Interviewer: The target is acylneuraminate cytidylyltransferase from Verrucomicrobiota.

Target sequence: MLNMKVVGSVIARLGSKRLTYKNLLPYKGVPLVLRAVKFLELCPIVDQVVLSTDSELIARTCMESKAEILLRPDELAEDDVASIPVFHHIIEHFSCDVHVNYNCNFPECSPEVVAKAVALANDTGEALSVPYAIWAQTRERIFNYGNPFEINATRFEDDRIHPLDVHHMEDLLAVHRAHQPDLPDEWSRTIEKKE

Starting minibinder: MIIKKENFKITDKIVKEFKEFAKALVKDFKELLEEDDDDDDDDDEEEEEFKRILKYDLMNLPKYVLEGDPESDDYVDFIYDLLY

Structure prediction before any mutation:
Amino acid sequence: MLNMKVVGSVIARLGSKRLTYKNLLPYKGVPLVLRAVKFLELCPIVDQVVLSTDSELIARTCMESKAEILLRPDELAEDDVASIPVFHHIIEHFSCDVHVNYNCNFPECSPEVVAKAVALANDTGEALSVPYAIWAQTRERIFNYGNPFEINATRFEDDRIHPLDVHHMEDLLAVHRAHQPDLPDEWSRTIEKKE
Amino acid sequence: MIIKKENFKITDKIVKEFKEFAKALVKDFKELLEEDDDDDDDDDEEEEEFKRILKYDLMNLPKYVLEGDPESDDYVDFIYDLLY
């Protein structure tokens, strides 16, 4: 009935300390941040995908995607900045009725879960998956956000969110052991040829 | 600021940050493997698999960051020195 506009976002910082490169860690050969952006592009409910980042390297990593790339101002790039101010910055530049954030730590999810989260948020104002992979809010909820939004959010679980949550280097190693990709012989010979 | 993709340039700064990322990745994986290893049989297989995973991941990453030839001598030298 209504033509609802949905903005899907990935927020990613380069960071300042150990594990600062988490969003660039390759998962099955694809950087986590790029994988998340491309996933949102496959979600029919999402009308526009936005990457919010402080880093031109992260921006370059996602350059061939269809996402709009929004560089954060310096005050939103600090280590202790919460997600909601970043969401405000996104929807100020990309107007929408519902904003859905996807957490790139969860590299495997189904587009139907994103649609479910958007529908729940449109009905109740806010939906948050457990574990946090998907966070959807109406525009009105984001602009009127206050603590305690977790109390008011519609929490939901869905087994189409794969529980793998990449936080550390060892998670990447375990995934590659389970999903050993085919490696082209040319890459291996090129490196050894240098010898 | 919204990036205009047609005007975006791959700068020396971006390349330098990519190389620092690659160094950090290799360093963190090597330290992780050293901390966990008390078994001689597992050492050789884990190090070989670690190097294979890193070769695959590192050799695929340039296509997302650099538009240049990933097999250029300078890049190959850099990756080889990180792994060995």

Designer: Every structure and binding outcome here is predicted from a modelled interface rather than measured.

Interviewer: What does Met1→Asp + Phe8→Val + Ile10→Met + Ile53→Phe do to the binder?

Designer: The modelled interface deteriorates. The smaller Val8 keeps the target's Arg60 and Met63 but no longer reaches Glu56, while the other mutated positions keep their partners. That loss may matter, though no mutation is isolated. The starting design remains the template, the best so far, on which each variant is built.

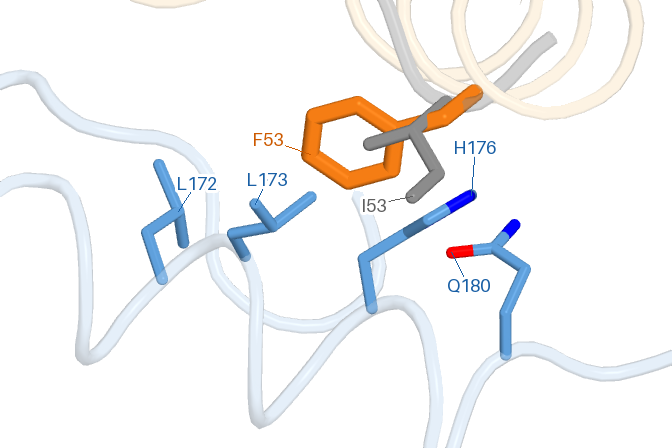
Binder Ile53→Phe, with the old side chain gray, the new one orange, and target Leu172, Leu173, His176 and Gln180 blue. In every panel, a dashed line is a polar contact in that particular model; only those that persist from model to model count as bonds in the text.

Interviewer: And Phe8→Leu + Glu17→Met + Phe18→Met + Asp77→Glu?

Designer: This variant is predicted to weaken binding. Leu8 trades the target's Glu56 for Ala59 and meets Arg60 through a backbone hydrogen bond. Met17 settles against target Leu57, but binder Leu61 leaves target Pro31. These mixed changes identify no single cause.

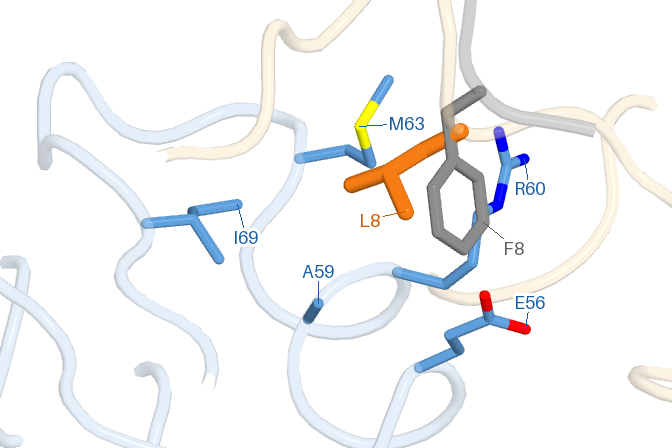
Binder Phe8→Leu beside target Glu56, Ala59, Arg60 and Met63.

Interviewer: What about Ile3→Phe + Phe21→Trp + Tyr56→Thr + Met59→Glu?

Designer: The modelled interface deteriorates. Phe3 and Trp21 add contacts, but the binder shifts, Thr56 loses the target's Leu183, and Glu59 loses its Trp187 and Ile191. Small polar or charged side chains probably suit that hydrophobic patch poorly.

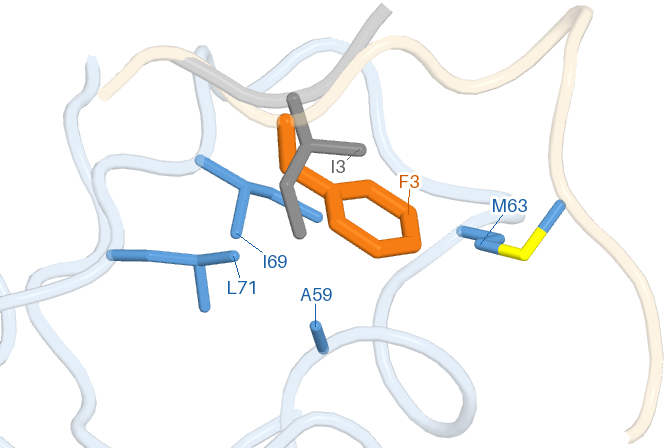
Binder Ile3→Phe among target Ala59, Met63, Ile69 and Leu71.

Interviewer: How does Asp57→Ile fare?

Designer: Predicted binding is essentially unchanged, so the template stays. Isoleucine still rests on target Pro26 but cannot hydrogen-bond to His176. Either that bond contributes little, or new contacts from binder Phe8 and Phe21 compensate.

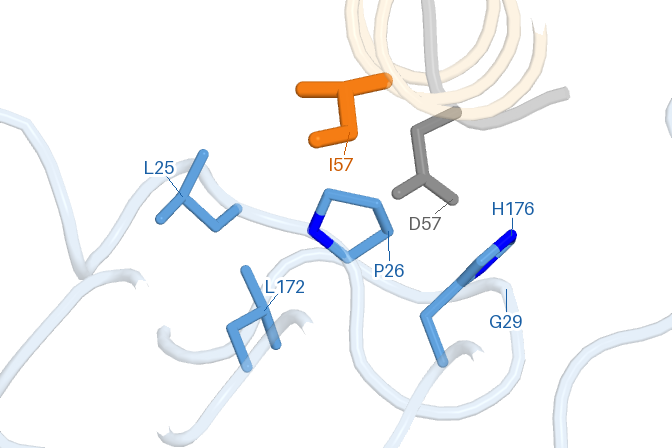
Binder Asp57→Ile near target Leu25, Pro26, Gly29 and His176.

Interviewer: And Leu32→Ile?

Designer: The modelled interface improves, and this becomes the template. Leucine lies against the target's Glu170, whereas isoleucine also reaches Met169 and Leu173. Branching closer to the backbone seems to fit the hydrophobic face of that helix better, without adding any size.

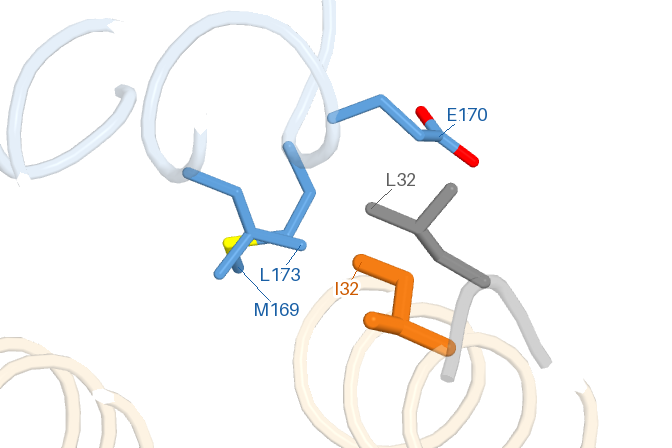
Binder Leu32→Ile beside target Met169, Glu170 and Leu173, with the old binder laid onto the new pose.

Interviewer: What happens with Lys9→Gly + Asp57→Met + Lys63→Tyr + Glu71→Leu?

Designer: Together they are predicted to strengthen binding, and all four enter the template. Tyr63 and Leu71 both meet target Trp187, and Tyr63 also reaches Pro184, where the charged originals make no lasting contact. Met57 gives up aspartate's hydrogen bonds and lies against target Leu25 and Pro26, while Gly9 only grazes target Arg60. Covering more nonpolar surface is a plausible explanation, but the credit belongs to the group.

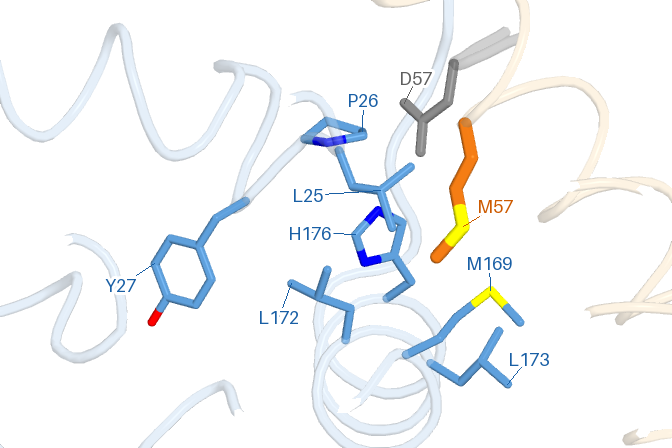
Binder Asp57→Met among target Leu25, Pro26, Leu172 and His176.

Interviewer: What comes of Ala24→Pro + Ile53→Glu + Glu67→His + Leu71→Val?

Designer: Binding is predicted to weaken. The binder shifts, Glu53 meets target Gln180 instead of His176, and binder Glu49 loses its salt bridge to target Arg177. His67 does gain the target's Thr61 and Glu64. Proline lacks a backbone amide hydrogen, so it may also disturb the binder's first helix.

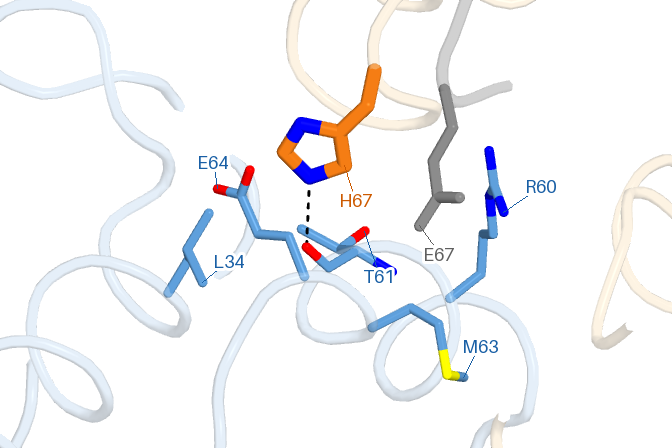
Binder Glu67→His near target Arg60, Thr61, Met63 and Glu64.

Interviewer: And Phe18→Gln alone?

Designer: The modelled interface deteriorates. Phenylalanine sits against target Leu57, which glutamine hardly reaches, and binder Lys13 and Glu17 lose contacts around target Ser55 and Glu56. The hydrophobic ring may help seat this whole stretch of helix.

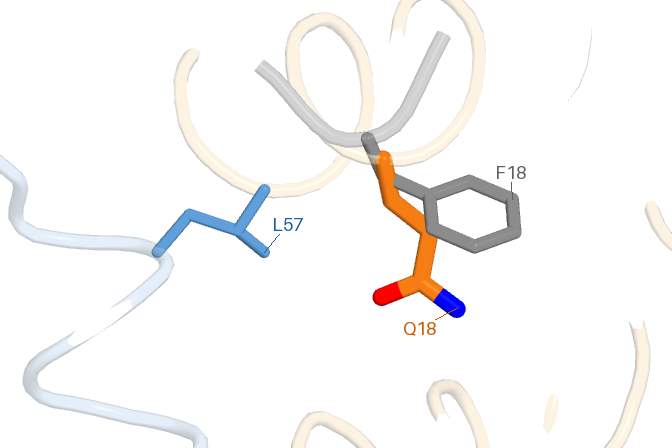
Binder Phe18→Gln beside target Leu57.

Interviewer: What does Ile2→Leu do?

Designer: The prediction holds level, and Ile2 stays. Leucine keeps the target's Phe94 and lets go of His93, which suggests that the histidine contact is dispensable.

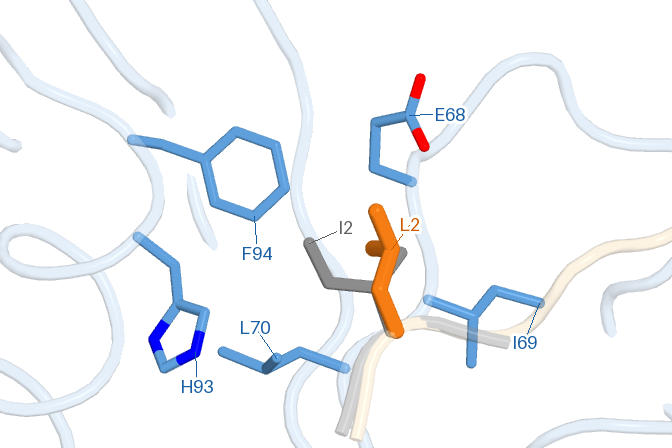
Binder Ile2→Leu near target Leu70, His93 and Phe94.

Interviewer: How about Ile10→Leu + Glu20→Ser + Phe21→Val + Lys55→Arg?

Designer: That combination is predicted to weaken binding. Leu10 slips off target Arg60. Val21 keeps the target's Tyr21 and Leu24 but exchanges Leu25 for Leu14. Arg55 preserves lysine's interactions, so the changes at binder positions 10 and 21 are likelier causes, though neither is isolated.

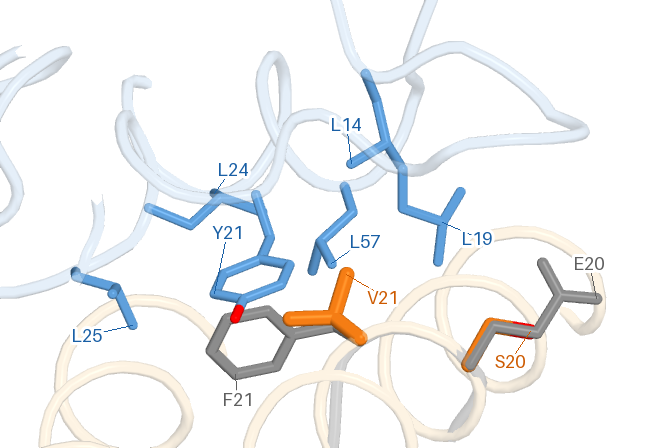
Binder Phe21→Val + Glu20→Ser among target Leu14, Leu19, Tyr21, Leu24 and Leu25.

Interviewer: And Pro62→Ala?

Designer: The modelled interface is about as good as before, so the template keeps proline. Alanine makes fuller contact with target Trp187, while binder Lys55 loses its salt bridge to target Glu192 and binder Tyr56 its hydrogen bond to target Gly29. These effects may cancel or simply be small.

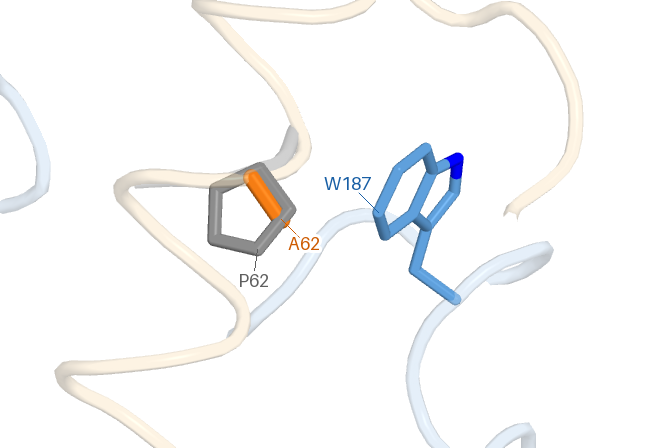
Binder Pro62→Ala beside target Trp187.

Interviewer: What about Glu17→Ser + Glu20→Lys + Phe29→Val + Tyr63→Phe?

Designer: Here the modelled interface deteriorates. Glu17 hydrogen-bonds to the target's Ser55 and the backbone of Glu56 and Leu57, a network the shorter serine loses. Val29 no longer reaches target Leu173, and Phe63 leaves target Pro184 and Trp187. A new hydrogen bond from Lys20 to the backbone of target Ser16 apparently cannot compensate.

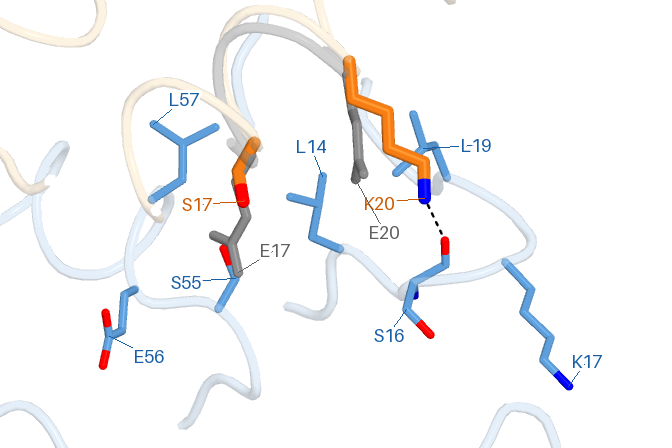
Binder Glu17→Ser + Glu20→Lys near target Ser16, Ser55, Glu56 and Leu57.

Interviewer: And Phe29→Leu + Tyr63→Ser + Glu67→Pro + Leu83→Met?

Designer: Weaker binding is predicted. Leu29 retains the target's Met169 and Leu173, but Ser63 loses its Pro184 and Trp187, and the faint contacts of binder positions 67 and 83 fade. Removing the tyrosine ring may contribute, although binder Ile53, Lys55 and Leu61 also lose contacts.

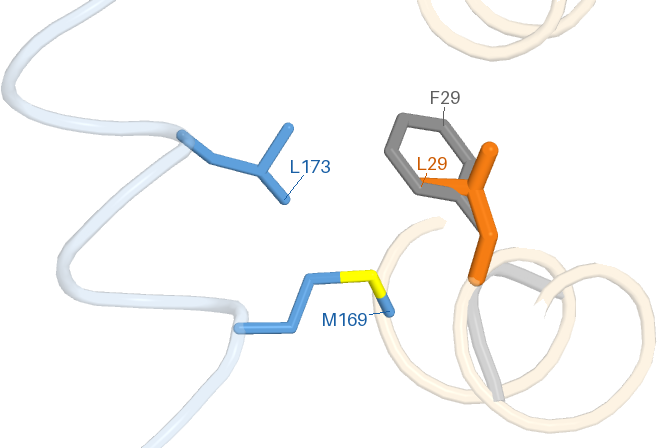
Binder Phe29→Leu beside target Met169 and Leu173.

Interviewer: How does Lys55→Tyr turn out?

Designer: It leaves predicted binding much the same and is not carried forward. Tyrosine gives up the hydrogen bond to target Ser188 and the salt bridge to Glu192. It leans instead on target Trp187, which binder Tyr63 releases, so one ring may just be substituting for another.

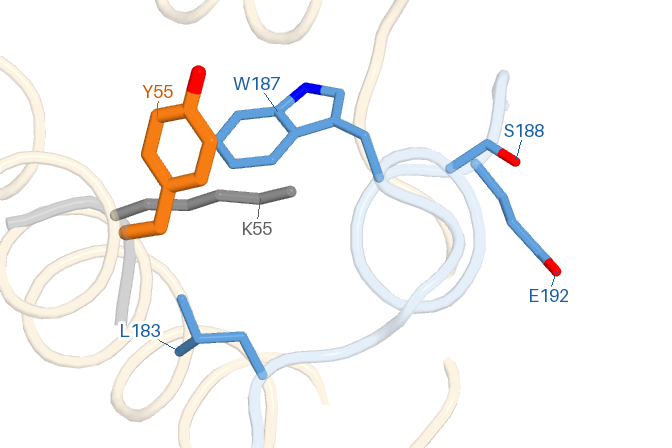
Binder Lys55→Tyr among target Leu183, Trp187, Ser188 and Glu192.

Interviewer: What happens with Gly9→Val?

Designer: The modelled interface deteriorates sharply. Glycine only brushes target Arg60, and valine has no stable partner. Elsewhere, binder Asp28 and Tyr56 lose packing against target Tyr21 and Leu183, respectively, while binder Ile53 gains target Arg177. These contacts hardly explain so large an effect. The loop may need a backbone shape that glycine allows and branched valine resists.

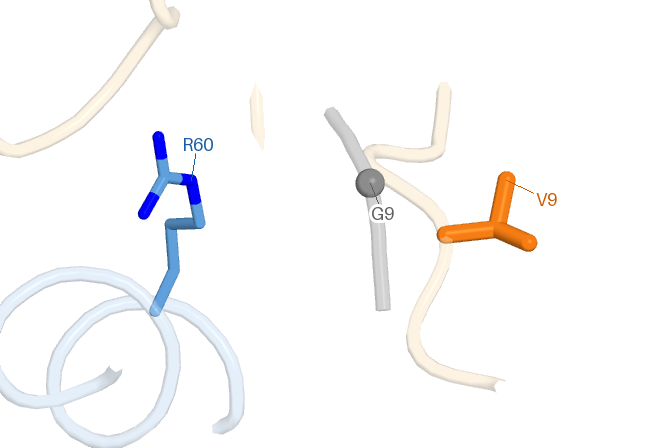
Binder Gly9→Val near target Arg60.

Interviewer: Which design is best overall?

Designer: It is the template carrying Lys9→Gly + Leu32→Ile + Asp57→Met + Lys63→Tyr + Glu71→Leu. Its modelled interface is far better than the starting one and is predicted with confidence.

Final sequence: MIIKKENFGITDKIVKEFKEFAKALVKDFKEILEEDDDDDDDDDEEEEEFKRILKYMLMNLPYYVLEGDPLSDDYVDFIYDLLY

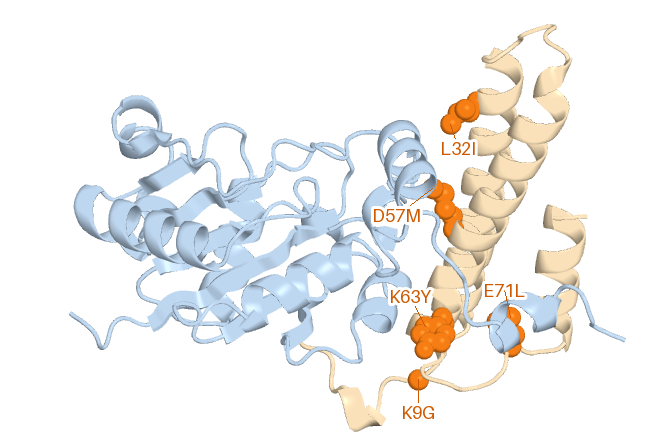
The final complex, with the target pale blue, the binder pale orange, and side chains that differ from the start as orange spheres.

Interviewer: What does this target want from a binder?

Designer: The predictions favor broad hydrophobic coverage, supported by well-placed hydrogen bonds. The clearest single-mutation evidence is for binder Ile32 against target Met169 and Leu173, binder Phe18 against target Leu57, and glycine rather than valine at binder position 9.

Grouped mutations give more tentative support to bulky side chains at binder positions 8, 21 and 29, to Met57 beside target Leu25 and Pro26, and to binder Tyr56, Met59, Tyr63 and Leu71 over the target's patch from Leu183 to Ile191. They also favor a long hydrogen-bond acceptor, Glu17, at the target's Ser55 to Leu57. Binder positions 1 and 3 pair with a target strand through their backbones, though no variant tests losing that pairing.

Binder positions 2, 55 and 62 each tolerate a substitution, and the salt bridge to target Glu192 appears replaceable. The predictions argue against shrinking the aromatic contacts, putting polar groups on the hydrophobic patches and, above all, placing valine at binder position 9.